Reading the Interface of a Minibinder for a Nocardia DUF222 Protein

The starting design is a 65-residue, three-helix minibinder that lies along a helix of its target, a DUF222 domain-containing protein from Nocardia.

Target sequence: MTASYTADELRTLLETGAAAADSRYQRAAIHLLNFTELPGRTALNAYIETDTVTIDGRDVRAAWIRDWDGMGRLENLGYLSGGEERLVRRAASMAHGSPVDLCATLSSLGHAHARRVLEAVAICLGADEYYDITPTPALLENQRFEEQLLAGELSRRGLGPDGQPVPNPQSGETE

Starting binder sequence: MFAMERLFKAAEEFEDTLSEEQKEIFNRAYADIVRQVVNFGDKPVEDYTDEELVEIVKKFFEKYL

Structure prediction before any mutation:
């Protein structure tokens, strides 16, 4: 690694590298990895190569994971949460075929993590061209309810709907 | 008790550990932190213990320091 990249820049480089490899398994693995904090951690640098590739007549920077098997085994890449650790193990399995316990890796996922896993499976199968993964009406209703609760809590804290402080401490603020 | 109310309580508990300067940062980031726990936490809010809720709030808050 000879250049310093922000986490978001590295996520983009990894997506570019997976696209350049023309591998649905690599795309699926990067889809999962980019949903973790790992691209922002220096521990990942040991597993990354970067290079310049030509896409559509332009030279662009790209990145790849050079050792999926080693990365997946080291699980202590900055002390991952349980959900992040499960995502990394699935990413290594998709990219390299490392075995996983599906029951252990699929239990108790948050909605965004679960959607991310479903998307990665769809990419891996080539099914992302034929199926959309969209929230149910029930999930959307629950999210609206959760936003209503948050709006009430923001008001109680003296914050406006955008999450920023209300300028007048004597107006309508509840505690 | 709703899971969201447990999250709000955990956020208050964490906030009580912060300096006055950090509390100002926390307050400005509050909505973003709550939304990150709900939408990007590793498990549903209801599946966290109260102690875990404090820890996940802290984890997302560290991004603002």
């Amino acid at each position: 690694m000879t250049a310093s990249y922000t986490a978001d820049e590295l996520r983009t480089l990894l997506e570019t590298g997976a696209a350049a490899a023309d591998s649905r398994y690599q795309r699926a693995a990067i889809h999962l990895l980019n949903f973790t904090e790992l691209p922002g951690r220096t521990a990942l640098n040991a597993y990354i190569e970067t290079d310049t590739v030509t896409i559509d007549g332009r030279d662009v920077r790209a990145a790849w994971i050079r050792d999926w098997d080693g990365m997946g085994r080291l699980e202590n890449l900055g002390y991952l949460s349980g959900g992040e650790e499960r995502l990394v193990r699935r990413a290594a399995s998709m990219a390299h075929g490392s075995p996983v316990d599906l029951c252990a890796t699929l239990s108790s996922l948050g909605h965004a993590h679960a959607r991310r896993v479903l998307e990665a499976v769809a990419i891996c199968l080539g099914a992302d061209e034929y199926y959309d993964i969209t929230p149910t009406p029930a999930l959307l209703e629950n999210q609206r309810f959760e936003e209503q609760l948050l709006a009430g809590e923001l008001s109680r804290r003296g914050l406006g709907p955008d999450g920023q402080p209300v300028p007048n401490p004597q107006s309508g603020e509840t505690e | 008790m709703f899971a969201m109310e447990r999250l709000f309580k955990a956020a208050e508990e964490f906030e009580d550990t912060l300096s006055e300067e950090q509390k100002e940062i926390f307050n400005r980031a509050y909505a973003d932190i709550v939304r990150q726990v709900v939408n990007f936490g590793d498990k549903p809010v209801e599946d966290y213990t109260d102690e875990e809720l404090v820890e996940i709030v802290k984890k997302f808050f560290e991004k603002y320091l």

All structures and outcomes here are computed predictions about the interface, not measurements.

The binder's M4, F8, Y30, A31 and V34 rest against the target helix that bears L149, L150, E153 and L154. Binder residues E12, E15 and R35 form salt bridges with target residues R156, R157 and E147, respectively. Farther along, the binder's F40 meets the target's F35 and A112, and the loop that follows lies near the target's G83, G110 and H113. Mutations always refer to the binder, and each mutant is built on and compared with the incumbent, the best design so far.

Would M4A with D42Q disrupt binding to the target?

Result: Yes, binding is predicted to suffer. In helix 1, the shorter A4 still reaches target L149 but no longer E146. In the loop, Q42 stays against target G83 but lacks the aspartate's hydrogen bonds to the backbone of G83 and G110, and binder G41 loses its bond to target H113. Either the reduced packing or the looser loop could be responsible.

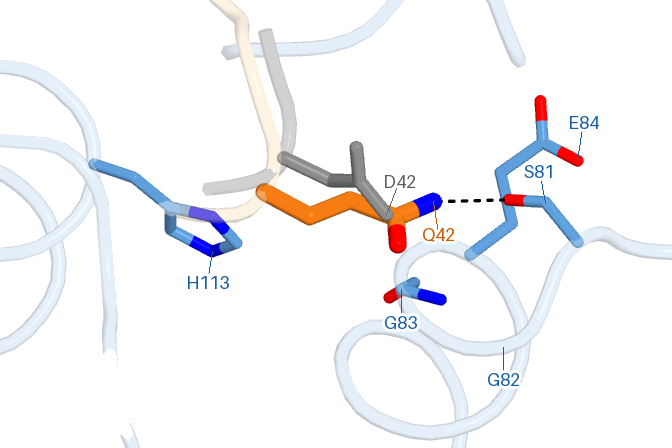
D42Q beside target S81, G82, G83, E84 and H113, with the old side chain gray, the new one orange and the target's residues blue. Only one of the repeated predictions is pictured each time, with dashes for its possible hydrogen bonds; the text goes by what most predictions agree on, which may be fewer bonds.

Is binding gained or reduced with E12Y and N27D?

Result: Neither; predicted binding is essentially unchanged. Y12 gives up the salt bridge to target R156, but it also removes a negative charge near target E153, hydrogen-bonds to that residue and leans on R157. In helix 2, D27 turns a hydrogen bond with target R157 into a salt bridge while losing touch with L159. The gains and losses may cancel.

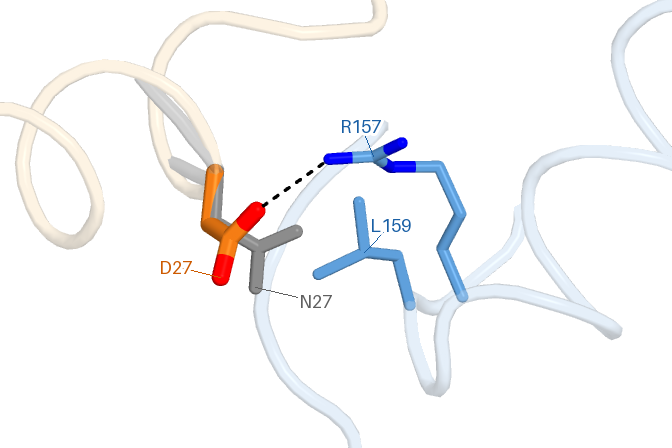
N27D with target R157 and L159.

Does the binder bind the target better with F2Q and F8Y?

Result: No, it is predicted to bind worse. Position 2, near the binder's tip, has no stable target contact before or after. Y8 keeps the phenylalanine's contacts with target L149, L150 and E153 and adds a hydrogen bond to the L150 backbone. A hydroxyl may be costly to bury among leucines, but the contacts do not clearly explain the decline.

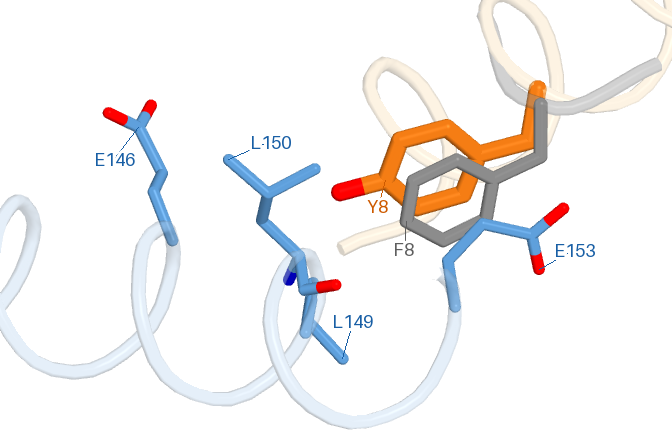
F8Y among target E146, L149, L150 and E153.

How does the mutant carrying F8K and P44T compare with the incumbent in affinity?

Result: Its computed affinity falls short. K8 forms a salt bridge with target E153, but leaves L149 and L150 and brings a positive charge close to R156. In the loop, T44 only grazes the target's S108 to G110 stretch, where proline sat snugly. The new salt bridge apparently cannot repay the packing lost at both sites.

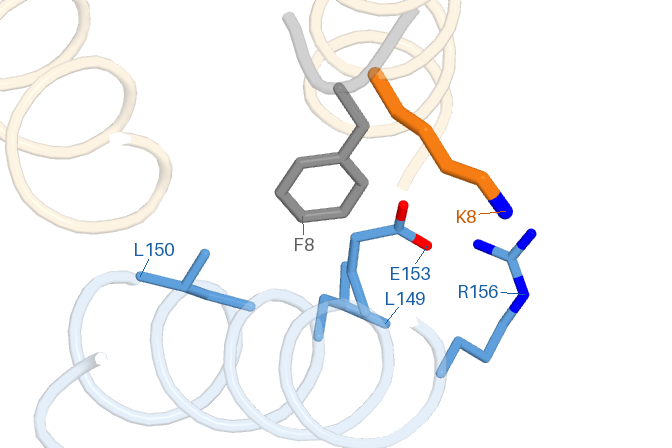
F8K with target L149, L150, E153 and R156.

Is the N39D mutant going to bind the target worse?

Result: No, it is expected to bind better, and it becomes the incumbent. Late in helix 2, N39 only brushed target A112 and Q143. The binder now shifts, and D39 lies against target F35 while its backbone hydrogen-bonds to H113, taking over from binder G41. Binder F40 gains contacts with target T36 and E84 and a backbone bond to S81, though the binder's R35 loses its bridge to target E147. Since D39 forms no salt bridge, the benefit probably comes from this reseating.

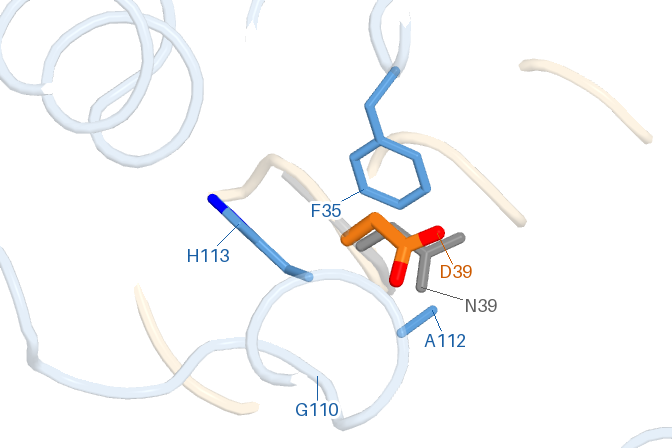
N39D with target F35, G110, A112 and H113, the old binder laid onto the new pose.

Would K63L disrupt binding to the target?

Result: No, binding looks undisturbed in the prediction. In the incumbent, this helix 3 lysine forms a salt bridge with target E84 and a hydrogen bond to the Y79 backbone, but it also sits near the target's positive R41. Leucine simply rests against that arginine. Relief from repulsion may offset the lost polar bonds.

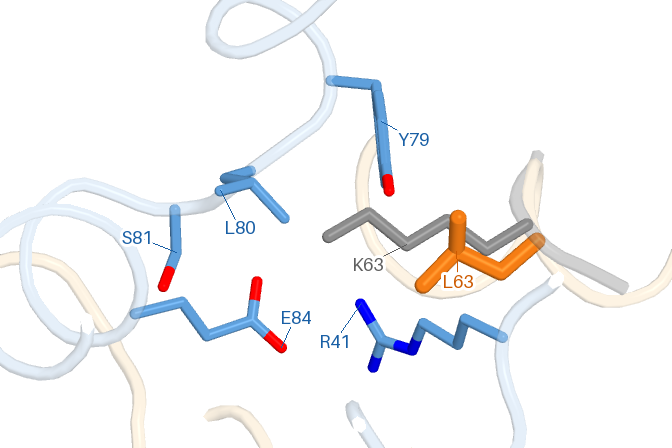
K63L near target R41, Y79, L80, S81 and E84.

Is binding gained or reduced with E12Q and G41Q?

Result: Reduced, according to the prediction. Q12 has no charge to pair with target R156. In the loop, Q41 trades glycine's backbone bond with target G83 for hydrogen bonds to H111 and H113. The binder shifts, and its D39 and F40 both leave target F35. Glycine may allow a loop shape that glutamine cannot, although the lost salt bridge could also matter.

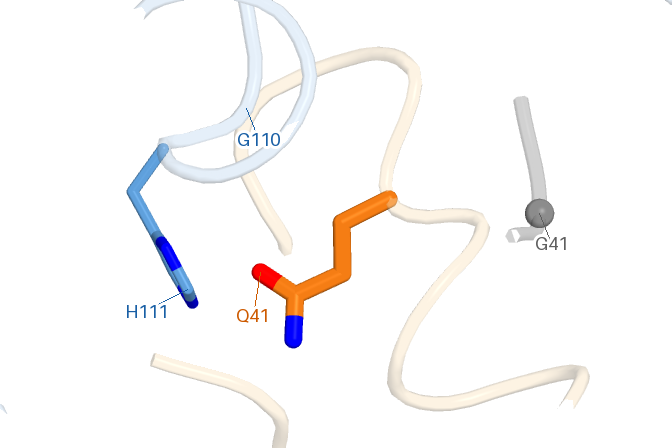
G41Q with target G110 and H111, the old binder laid onto the new pose.

Does the binder bind the target better with F26Y and Y30F?

Result: No, the modelled binding is about the same. Both sites are in helix 2, and position 26 only skims target R157 with either ring. F30 keeps the tyrosine's contacts with target E153, L154 and R157 and adds L150, while binder N27 loses its hydrogen bond to R157. The hydroxyl at position 30 appears dispensable.

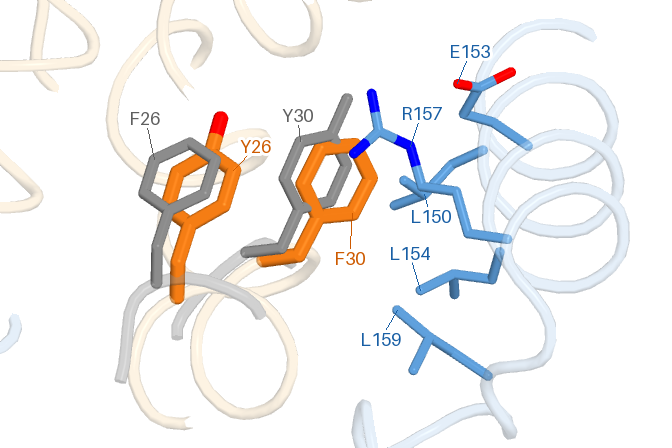
Y30F and F26Y beside target L150, E153, L154, R157 and L159.

How does the E15M mutant compare with the incumbent in affinity for the target?

Result: It is predicted to fall short. The helix 1 glutamate forms a salt bridge with target R157, whereas methionine hardly reaches that arginine. Nothing else changes in the contacts, so the missing charge pair is the likely cause.

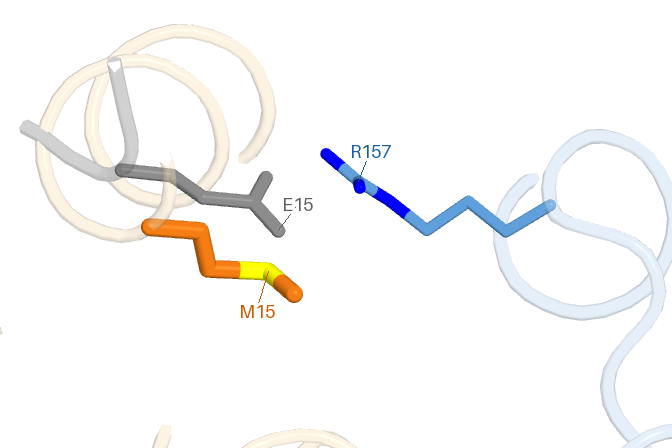
E15M next to target R157.

Is the mutant with F8R and A31L going to bind the target worse?

Result: Yes, worse in the prediction. Like lysine, R8 leaves target L149 and L150 and approaches the like-charged R156, which also loses its bridge to binder E12. L31 extends alanine's contact with target L154 to L150, D162 and G163. Position 8 looks the likelier liability, though the pairing hides what leucine would do alone.

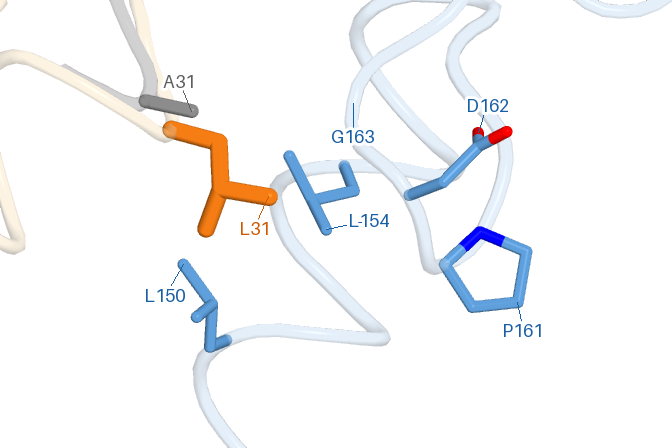
A31L among target L150, L154, P161, D162 and G163.

Would Y30K disrupt binding to the target?

Result: Yes, the predicted disruption is severe. The tyrosine ring lies across target E153, L154 and R157. Lysine loses that packing and places a positive charge beside R157, while binder N27 and A31 lose their holds on target R157 and L154. Because phenylalanine is tolerated here, the site seems to need a broad, uncharged side chain.

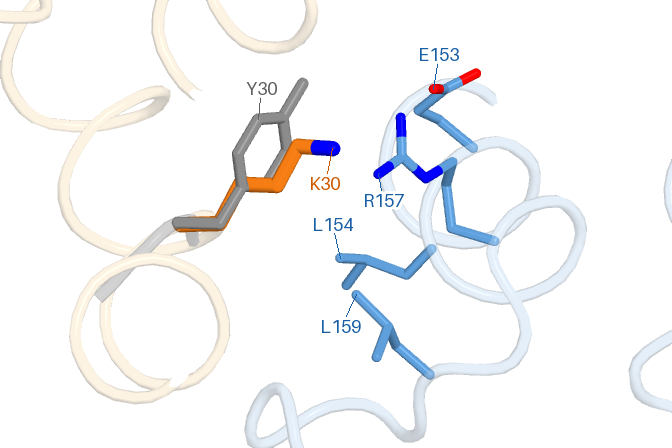
Y30K with target E153, L154, R157 and L159.

Is binding gained or reduced with R35E and D42I?

Result: Predicted binding is greatly reduced. The binder's R35 makes only glancing contact in the incumbent, and E35 makes none that lasts. D42 hydrogen-bonds to the target's G82 backbone and, through its own backbone, to R86. Isoleucine merely leans on G82, and binder G41 loses its bond to target G83. The loop's lost bonds are the plainer explanation, but the charge reversal may contribute.

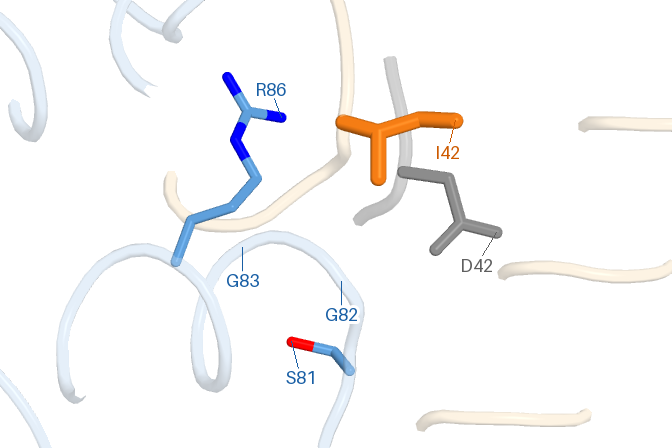
D42I beside target S81, G82, G83 and R86.

Does the binder bind the target better with R28W and A31T?

Result: No, it is expected to bind about the same. In helix 2, position 28 stays at the fringe of the interface near target G163, even as tryptophan. T31 touches target L154 more lightly than alanine does and brushes L159 and G163. Neither side chain finds a firm partner, which fits the neutral outcome.

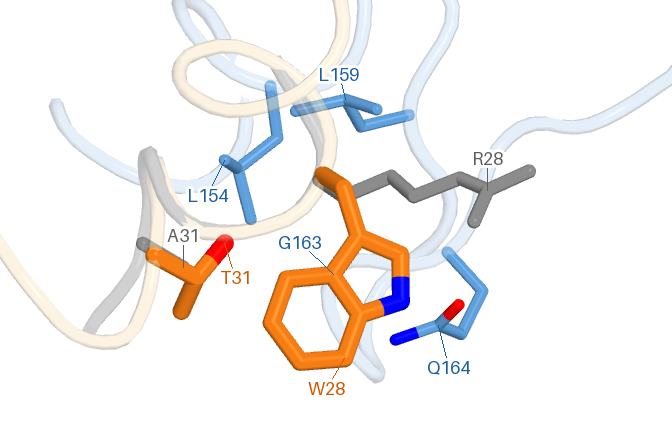
A31T and R28W near target L154, L159, G163 and Q164.

How does the mutant with N27D and D39A compare with the incumbent in affinity?

Result: Its predicted affinity is lower. D27 again forms a salt bridge with target R157 and leaves L159. A39 loses the contact with target F35 and the backbone bond to H113, and binder F40 slips off target T36 and E84. N27D was part of a neutral pair earlier, so suspicion falls on D39A, which undoes much of what N39D brought.

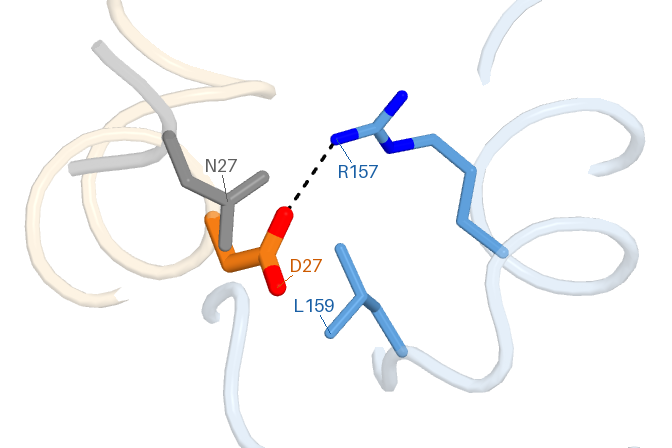
N27D alongside target R157 and L159.

Is the E15P mutant going to bind the target worse?

Result: Yes, far worse by the prediction. Proline loses the salt bridge to target R157, and binder N27 also lets go of that arginine. Methionine lost the same bridge at a smaller cost, so proline probably also distorts helix 1, having no backbone NH to donate to a helical hydrogen bond.

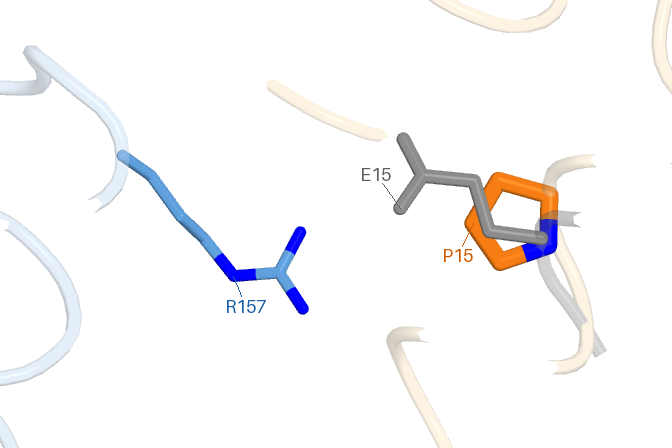
E15P next to target R157.

Would F8W with F26W disrupt binding to the target?

Result: Yes, binding is predicted to be badly disrupted. F8 fits against target L149, L150 and E153, and F26 lies at the margin by target R157. With both tryptophans, no reliable bound arrangement emerges, so the new contacts cannot be read. The larger rings might crowd the interface or the binder's own fold.

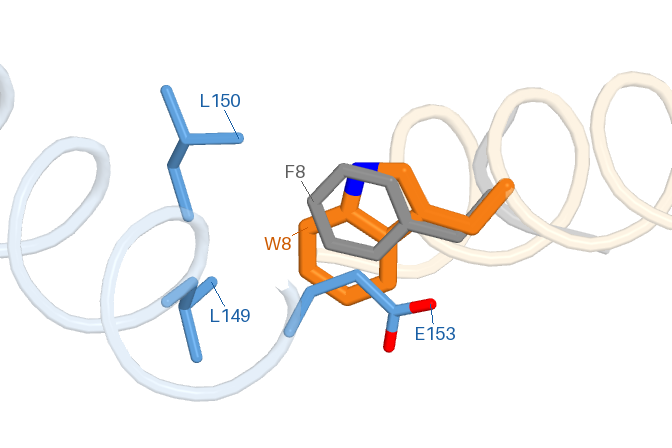
F8W with target L149, L150 and E153.

Is binding gained or reduced with Y30F and A31K?

Result: Gained, in the prediction, and this mutant becomes the incumbent. F30 keeps its hold on target E153, L154 and R157 and adds L159. K31 retains alanine's contact with target L154, reaches G163 and hydrogen-bonds to the P161 backbone. Binder R28 gains a backbone bond to target Q164, and binder K59 meets target L80. Lysine's long chain and polar tip seem suited to the target's loop around P161. Y30F was neutral alongside F26Y, which points toward A31K, but neither mutation is tested alone.

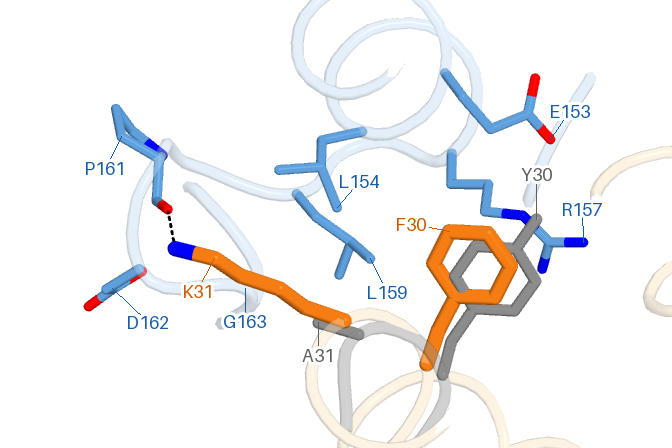
Y30F and A31K with target E153, L154, R157, L159, P161, D162 and G163.

The best design overall carries Y30F, A31K and N39D. It is predicted to bind far better than the start, with a confidently modelled interface.

Final binder sequence: MFAMERLFKAAEEFEDTLSEEQKEIFNRAFKDIVRQVVDFGDKPVEDYTDEELVEIVKKFFEKYL

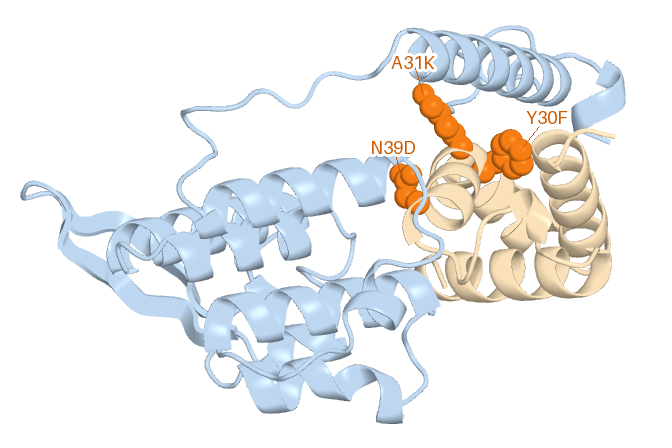
The final complex, with the target pale blue, the binder pale orange and the side chains that differ from the start as orange spheres.

Along the target's helix from L149 to R157, the predictions favor phenylalanine at binder position 8, phenylalanine or tyrosine at 30, and glutamate at 15 to pair with target R157. Lysine at 31, alongside F30, extends the interface to the target's P161 loop. At the other patch, they favor the binder's D39 and F40 against target F35, followed by G41 and D42, which hydrogen-bond to the target's G82, G83 and R86. Binder positions 28 and 63 look more forgiving.

The predictions disfavor lysine at binder position 30 and an uncharged residue at 15, especially proline. With less certainty, because these mutations came in pairs, they also disfavor positive charges or larger rings at 8, alanine at 39, and replacing the binder's G41 or D42.